The target was 2-iminobutanoate/2-iminopropanoate deaminase.

Target sequence: MTKIESIFTQNAPEPLGHYSHAVRADGLIHVSGQLPIKAGDQNIASSLPFEEQAHLVLRNLLSILDAAGAGSRDVVKVTAYIVGVGQWGIFNAAFAEAFGDVRPARSVVPVPELHHGFLIELDAVALDPHAPSGSKEKPERTE

Starting minibinder: QEVRDTPEFRRAVRAARRYLREGSEASLRRFRRALRRYFPGAGVFVDWAENAVARYREELLAMSEEEAREFIRERLGFVFRRPQ

The predicted pose of the binder on its target:
């Protein structure tokens, strides 16, 4: 029987609606769309430059993954929604910084607008490290 | 919250600059240890902080230690702010 477990953390902004920070089920963690809000900040700030907003959503994503016992290495897919296709290069640089040599599947989708005037939102799917392993191909890496 | 000028922060910046200069496995281990003390219980930020600092290697090595601390507080605050 599949269990669905909700994940919440004080290290990411409270959901703005009827949803969890993430849920885990069937060996996966599904992270809800993250907005560029600082955790614990009740004010919504959409006036930040795009790069700062990108850093905030990535920070919120990583904080939720951490609460689930996961990290960037467990990420399978990221979907990012950006206002202004010209922001792609800035997003790509921030993304590469946060993920380092990890290269998850990714879609970056230009949209006409996001709620509250934000310039970026993203979600992700990750492997659940607490789930049984389905593979034993790579036992270790060089440090 | 703000990046504060704590002993842990100063130690992390000093270790970062040593790692950036030396590039050795030993200096990287010391830097990561300093980052883990700065981010207790939040290991996901250790990797991000390492990558962020490395991206600004030339800038950080061209500064005094005091200037490097200020640079990190201003430009890398997005990762160096500690979780609650």
């Amino acid at each position: 029987m599949t269990k669905i477990e909700s994940i919440f953390t004080q290290n990411a902004p409270e959901p703005l609606g009827h949803y969890s920070h993430a849920v885990r089920a069937d060996g996966l963690i599904h992270v809800s769309g993250q907005l560029p809000i600082k955790a614990g900040d009740q004010n919504i700030a959409s006036s930040l430059p795009f790069e700062e907003q990108a850093h905030l959503v990535l920070r919120n994503l990583l904080s939720i993954l951490d609460a689930a016992g996961a990290g960037s290495r467990d990420v399978v897919k990221v979907t990012a929604y950006i206002v202004g296709v010209g922001q792609w290069g800035i997003f790509n640089a921030a993304f590469a910084e946060a993920f380092g040599d990890v290269r998850p599947a990714r879609s970056v989708v230009p949209v006409p607008e996001l709620h509250h005037g934000f310039l970026i939102e993203l979600d992700a799917v990750a492997l659940d490290p607490h789930a049984p392993s389905g593979s034993k191909e790579k036992p270790e890496r060089t440090e | 919250q703000e990046v504060r000028d704590t002993p842990e922060f100063r130690r992390a910046v000093r270790a970062a600059r040593r790692y950036l200069r030396e590039g050795s496995e030993a200096s990287l281990r010391r830097f990561r240890r300093a980052l883990r003390r700065y981010f207790p219980g939040a290991g996901v930020f250790v990797d991000w902080a390492e990558n962020a600092v490395a991206r600004y290697r030339e800038e950080l090595l061209a500064m005094s230690e005091e200037e490097a601390r200020e640079f990190i507080r201003e430009r890398l605050g997005f990762v160096f702010r500690r979780p609650q």

Every structure and binding effect here was computed rather than measured, and could be mistaken.

## Variant 1

With V44A, A52L, L76F and F78W, the complex seemed far more loosely bound in the prediction. Binder V44 had rested against target L62 and D66, A52 against target E97, and F78 against target H55 and E97; L76 had no consistent contact. Now the model could not place the binder reliably. Three larger side chains may have caused crowding, but we kept the starting design as the incumbent without a clear culprit.

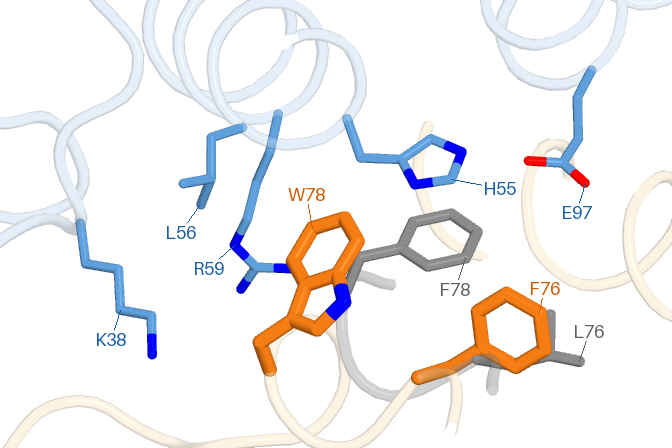
F78W and L76F, laid onto the incumbent's pose near target H55, R59 and E97, with old side chains gray, new ones orange and target residues blue. In every panel, a dashed line is a polar contact in that particular model; the text follows the consensus of the predictions, so the two can differ.

## Variant 2

N51A with R82K made predicted binding much weaker. On helix 3, binder N51 had hydrogen-bonded to the backbone of target E97, which alanine's side chain cannot do. Binder R82 had only grazed target R59. No convincing complex remained, and the lost hydrogen bond was a plausible, unproven reason.

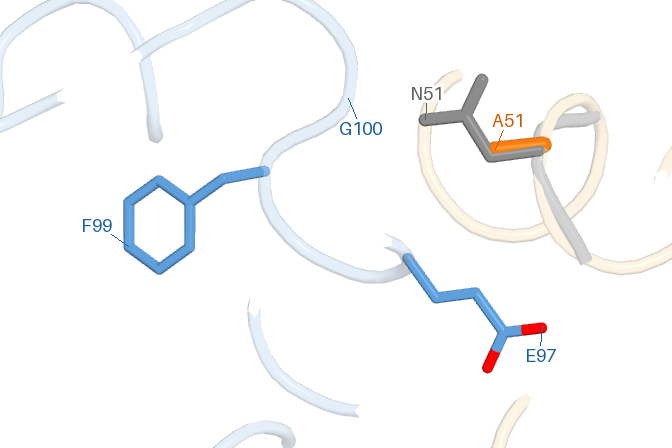
N51A near target E97, F99 and G100.

## Variant 3

From what the model said, V44A, R55M and F78V likely diminished binding. Binder A44 only brushed target L62 and G71. M55 lay against target A96 and E97 but lacked arginine's salt bridge to E97. V78 touched target H55, L56 and R59 and no longer reached E97, while binder V79 lost its backbone hydrogen bond to target R59. New salt bridges, from binder E2 to target K38 and binder R75 to target E51, apparently did not compensate.

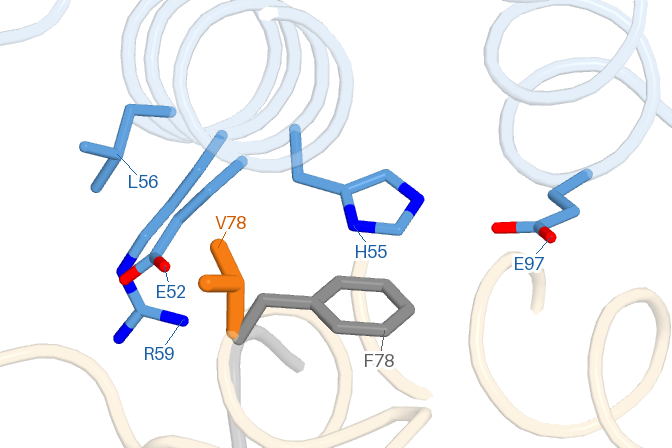
F78V among target H55, L56, R59 and E97.

## Variant 4

Given N51L and R82Y, the binder was expected to bind much less strongly. Leucine is about asparagine's size but cannot supply its hydrogen bond to target E97, and again no dependable pose emerged. Notice, though, that binder position 82 had changed both times as well.

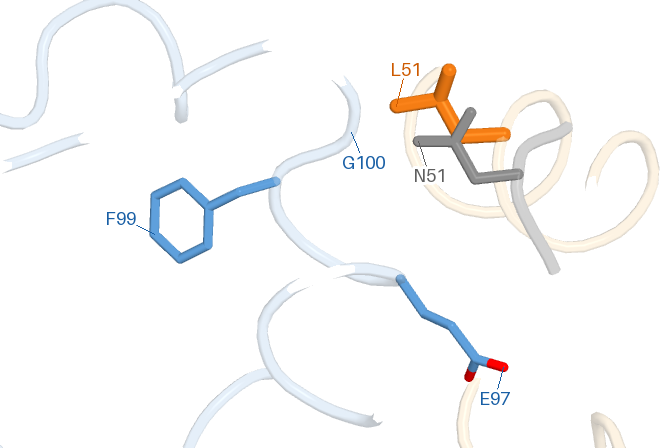
N51L near target E97, F99 and G100.

## Variant 5

As far as predicted binding went, R4P, Y56R and R81A together were beneficial. Binder Y56, on helix 3, had scarcely met target E97; arginine formed a salt bridge with it. Binder R81 had held a positive charge near target K38, also positive. Alanine removed that charge and kept the backbone hydrogen bond to target R59. Binder position 4 made no lasting contact either way. Better charge matching probably explained the gain, and this became the incumbent.

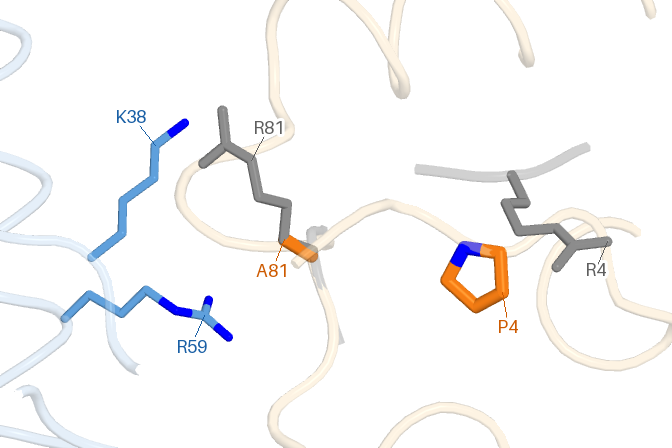
R81A and R4P, with target K38 and R59.

## Variant 6

Once A42R, F45Y, F78L and R82H were made, the modelled grip was far looser than the incumbent's. Binder A42 and R82 had been peripheral, whereas F45 had lain against target R59 and L62, and F78 against target H55 and E97. The complex no longer took a definite shape. Disturbing both phenylalanines may have been too costly.

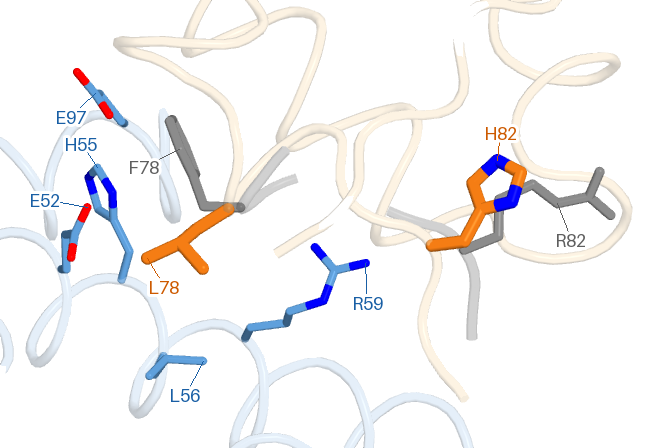
F78L and R82H, with target H55, L56, R59 and E97.

## Variant 7

With F45Q, R55K and Q84G, the computed complex seemed much looser, and its arrangement became uncertain. Glutamine removed the binder's ring from target R59 and L62. Lysine kept the charge of binder R55 but is shorter, and perhaps less able to reach target E97. Binder Q84 had bonded to target N11 through its backbone, which glycine would leave more flexible.

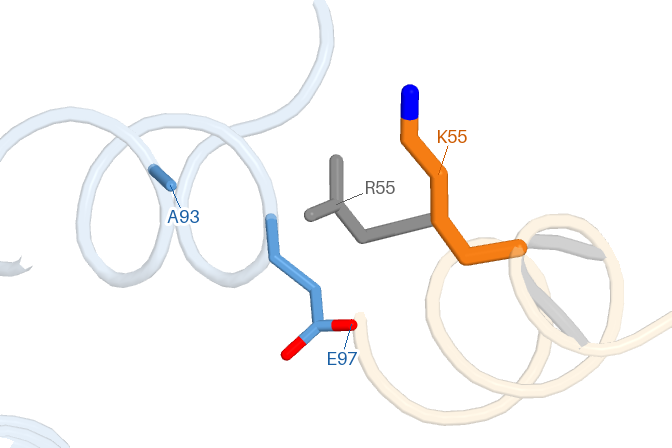
R55K, laid onto the incumbent's pose near target A93 and E97.

## Variant 8

A42V, D47Y, R56M and P83L made modelled binding weaker. Binder Y47 gained contacts with target F99 and G100 and hydrogen bonds to target D101, but gave up aspartate's salt bridge to target R73. Binder M56 lost the bridge to target E97, and V44 came away from target D66. Binder positions 42 and 83 kept their contacts with target D66 and N11. The new contacts, it seemed, were worth less than two salt bridges.

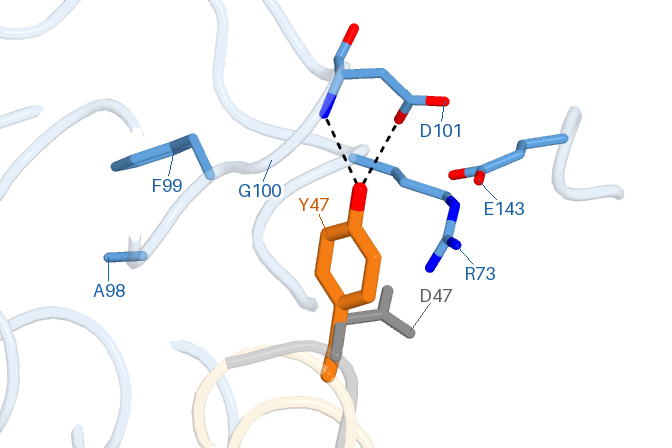
D47Y near target R73, F99, G100 and D101.

## Variant 9

According to the model, V44H, D47Q, W48E and V79R likely diminished binding greatly, leaving no trustworthy pose. Consider binder W48, which had nestled among target L58, R59, L62, E97 and A98. Glutamate would put a negative charge in that partly greasy site, beside another glutamate. Binder R79 would bring positive charge toward target R59, Q47 could not form a salt bridge with target R73, and H44 altered the contact with target L62. Any of these could have contributed.

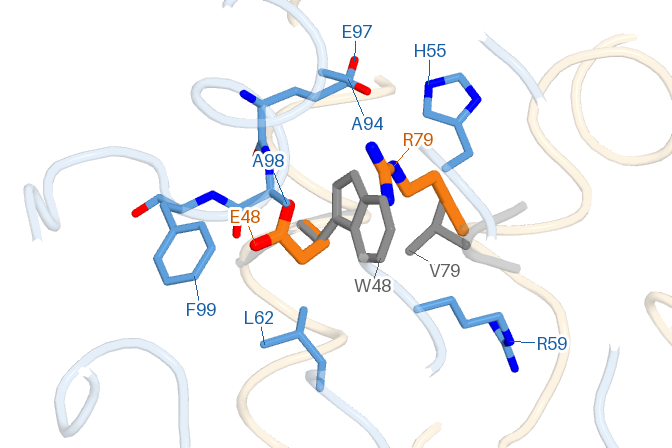
W48E and V79R, laid onto the incumbent's pose near target H55, R59, L62, E97 and A98.

## Variant 10

Edited by F45D and R82M, the binder was predicted to bind far less strongly, and could not be positioned with any certainty. Binder R82's contact had been marginal, so suspicion fell on F45. Aspartate might in principle pair with target R59, but it could hardly cover target L62 as the ring had.

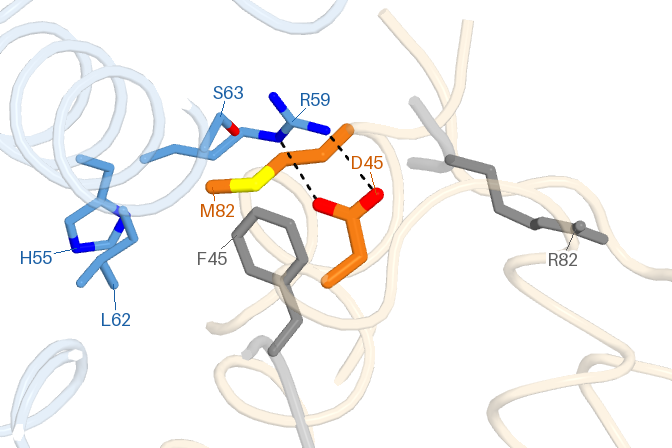
F45D and R82M, with target R59, L62 and S63.

## Variant 11

For computed binding, F45K, A52E, R56Q and V79I were severely detrimental. Binder E52 would face target E97 with a like charge, just as Q56 gave up the salt bridge there. Lysine would replace the ring beside target R59 with another positive charge. Binder V79, bonded to R59 through its backbone, also grew. The pose became unreliable, plausibly through mismatched charges.

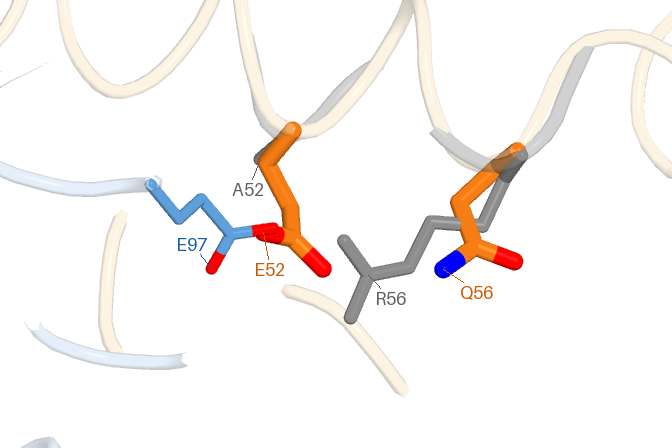
A52E and R56Q, laid onto the incumbent's pose beside target E97.

## Variant 12

Once V44Q and Q84R were made, the binder was expected to grip more tightly than the incumbent. Binder Q44 still touched target L62, though no longer D66. R84 lost the backbone hydrogen bond to target N11, while binder Q1 picked up a bond to that residue's backbone. Binder F45 slipped off target R59. These contacts did not readily explain the gain, but both mutations were carried forward.

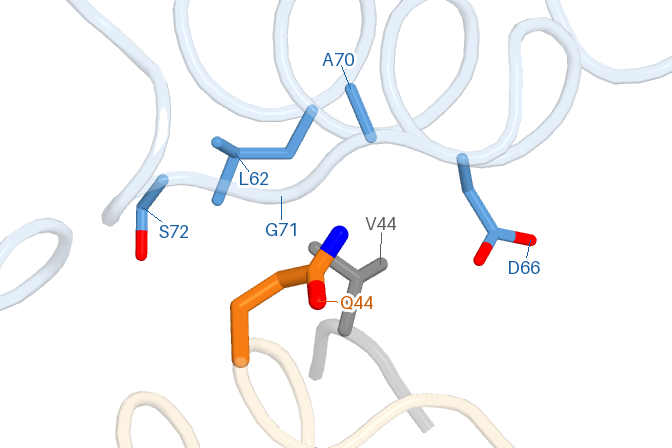
V44Q near target L62, D66, G71 and S72.

## Variant 13

With F78M and V79A, the predicted complex seemed far more loosely bound. Both positions, on the binder's helix 4, had made backbone hydrogen bonds to target R59, and F78 had also leaned on target H55. No pose stood out now. Those bonds need no particular side chain, so perhaps the mutations shifted how the helix sat.

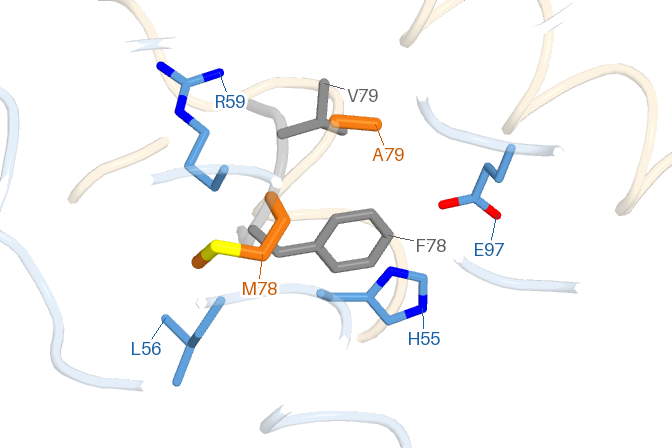
F78M and V79A near target H55, L56, R59 and E97.

## Variant 14

R55K with F78W made computed binding much weaker, although this time we had a pose to read. Binder W78 hydrogen-bonded to target H55 and reached target E97. But K55 touched E97 without a salt bridge, binder W48 lost its hydrogen bond to E97, and binder N51 no longer pressed against it. The loosened hold on that glutamate probably mattered, whichever mutation caused it.

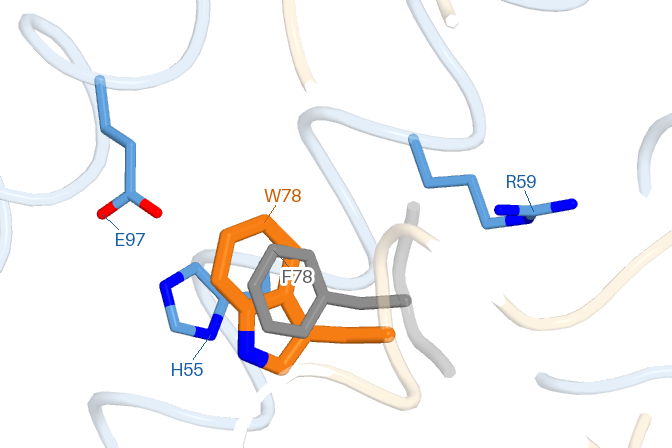
F78W beside target H55, R59 and E97.

## Variant 15

From what the model said, W48F and M63L likely enhanced binding. Binder F48 gave up tryptophan's hydrogen bond to target E97, but kept its packing against target L58, R59, L62, E97 and A98 and added H55. Binder F45 returned to target R59, and binder R56 and R75 both formed salt bridges with target E51, although Q1 lost its hydrogen bonds. Binder position 63 stayed out of regular contact. The smaller ring may have let the helices settle closer, and this was our new incumbent.

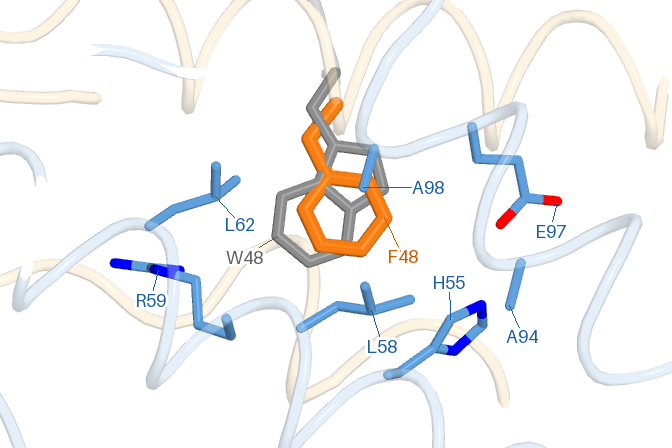
W48F among target H55, L58, R59, L62, E97 and A98.

## Variant 16

Given E2D, Y38H, F39L and F78A, the binder was predicted to bind more strongly. Binder D2 kept the salt bridge to target K38 and also nestled against it. Binder H38 had no persistent contact, and L39, like its predecessor, only skimmed target R59. Here was the surprise: binder A78 lost contact with target K38, L48 and E52, keeping only H55, L56 and the backbone bond to R59. The ring was evidently dispensable in this setting, though the contacts left the gain largely unexplained. All four mutations joined the incumbent.

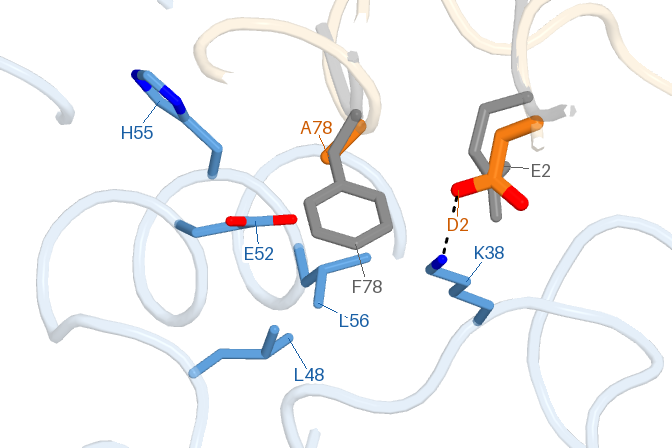
F78A and E2D, with target K38, L48, E52, H55 and L56.

## Variant 17

In terms of predicted binding, F45Q, N51Y and R82W were strongly detrimental. Binder F45 by now spanned target R59, L62, S63 and D66, and N51 both touched and hydrogen-bonded to target E97. Replacing both, along with the peripheral R82, left the binder without a credible placement, probably because two anchors went at once.

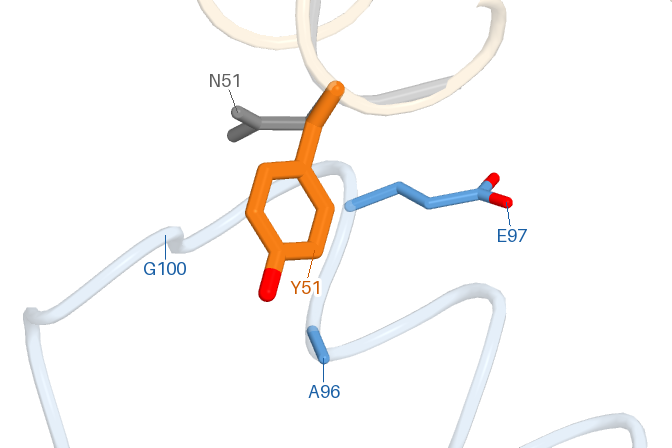
N51Y, laid onto the incumbent's pose near target A96, E97 and G100.

## Variant 18

Once L39P and E74D were made, the modelled grip was far looser than the incumbent's, with no settled pose. Binder L39 had only brushed target R59, and E74 target E52, so the contacts told us little. Proline may have distorted the loop before helix 3, and aspartate may have destabilized helix 4.

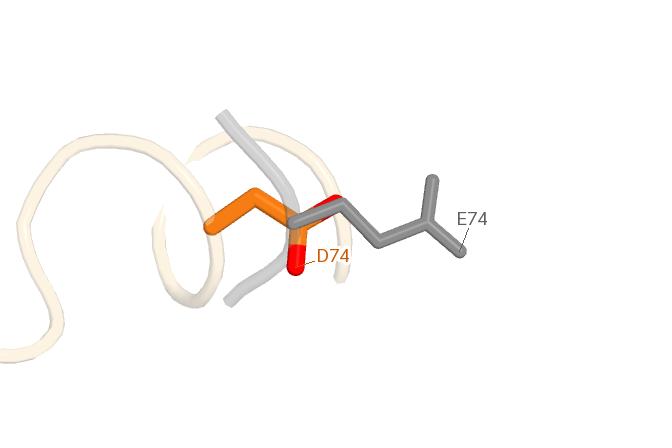
E74D, laid onto the incumbent's pose, with no target residue close enough to draw.

## Variant 19

With A42G, A52M, R75A and V79I, the computed complex seemed much looser and lost its defined pose. Binder A75 could not keep the salt bridge to target E51. M52 and I79 added bulk against target E97 and H55 respectively, and glycine would loosen a binder loop near target D66. Lost charge pairing and crowding were both plausible causes.

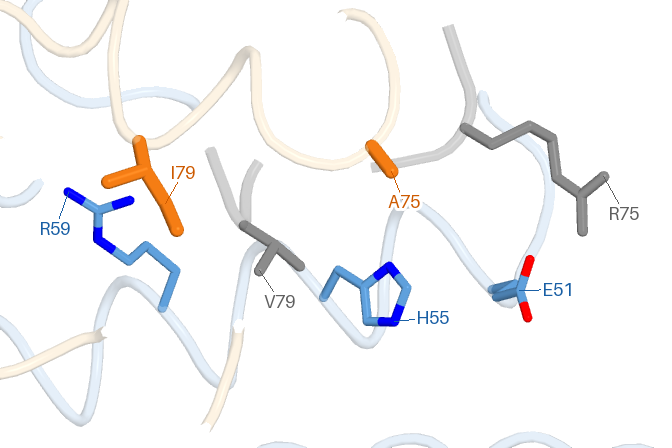
V79I and R75A, laid onto the incumbent's pose near target E51, H55 and R59.

## What the predictions favored

The best design was variant 16, carrying the mutations of variants 5, 12, 15 and 16. It was predicted to bind far better than the start, with a confidently modelled interface.

Final sequence: QDVPDTPEFRRAVRAARRYLREGSEASLRRFRRALRRHLPGAGQFVDFAENAVARRREELLALSEEEAREFIRERLGAVFARPR

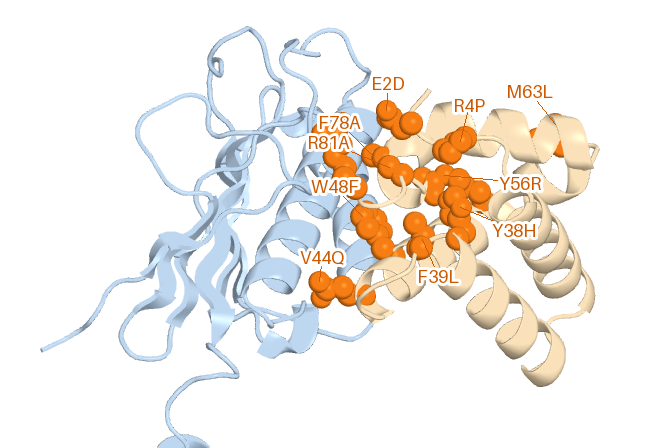
The final complex, with the target pale blue, the binder pale orange and side chains that differ from the start as orange spheres.

So what did this target want? No mutation was tested alone, so these lessons are inferences. The predictions favored two phenylalanines on binder helix 3: F45 over target R59 and L62, and F48 reaching across target H55, L58, L62 and A98. Beside them, binder Q44 ended up hydrogen-bonded to the backbone of target L62 and S72.

Around target E97, they favored the binder's N51 amide, a small A52, and arginines at 55 and 56. Binder R56 and R75 paired with target E51, and binder D2 with target K38. Target R59 was held by the backbone of binder positions 78, 79 and 81, where alanine, valine and alanine sufficed.

The predictions argued against charge in the aromatic positions, like charges near target E97 or K38, surrendering salt bridges, and proline at binder position 39. Every variant that replaced binder F45, N51, A52, R55, V79 or R82 fared worse, though R82 made little contact and may simply have kept bad company.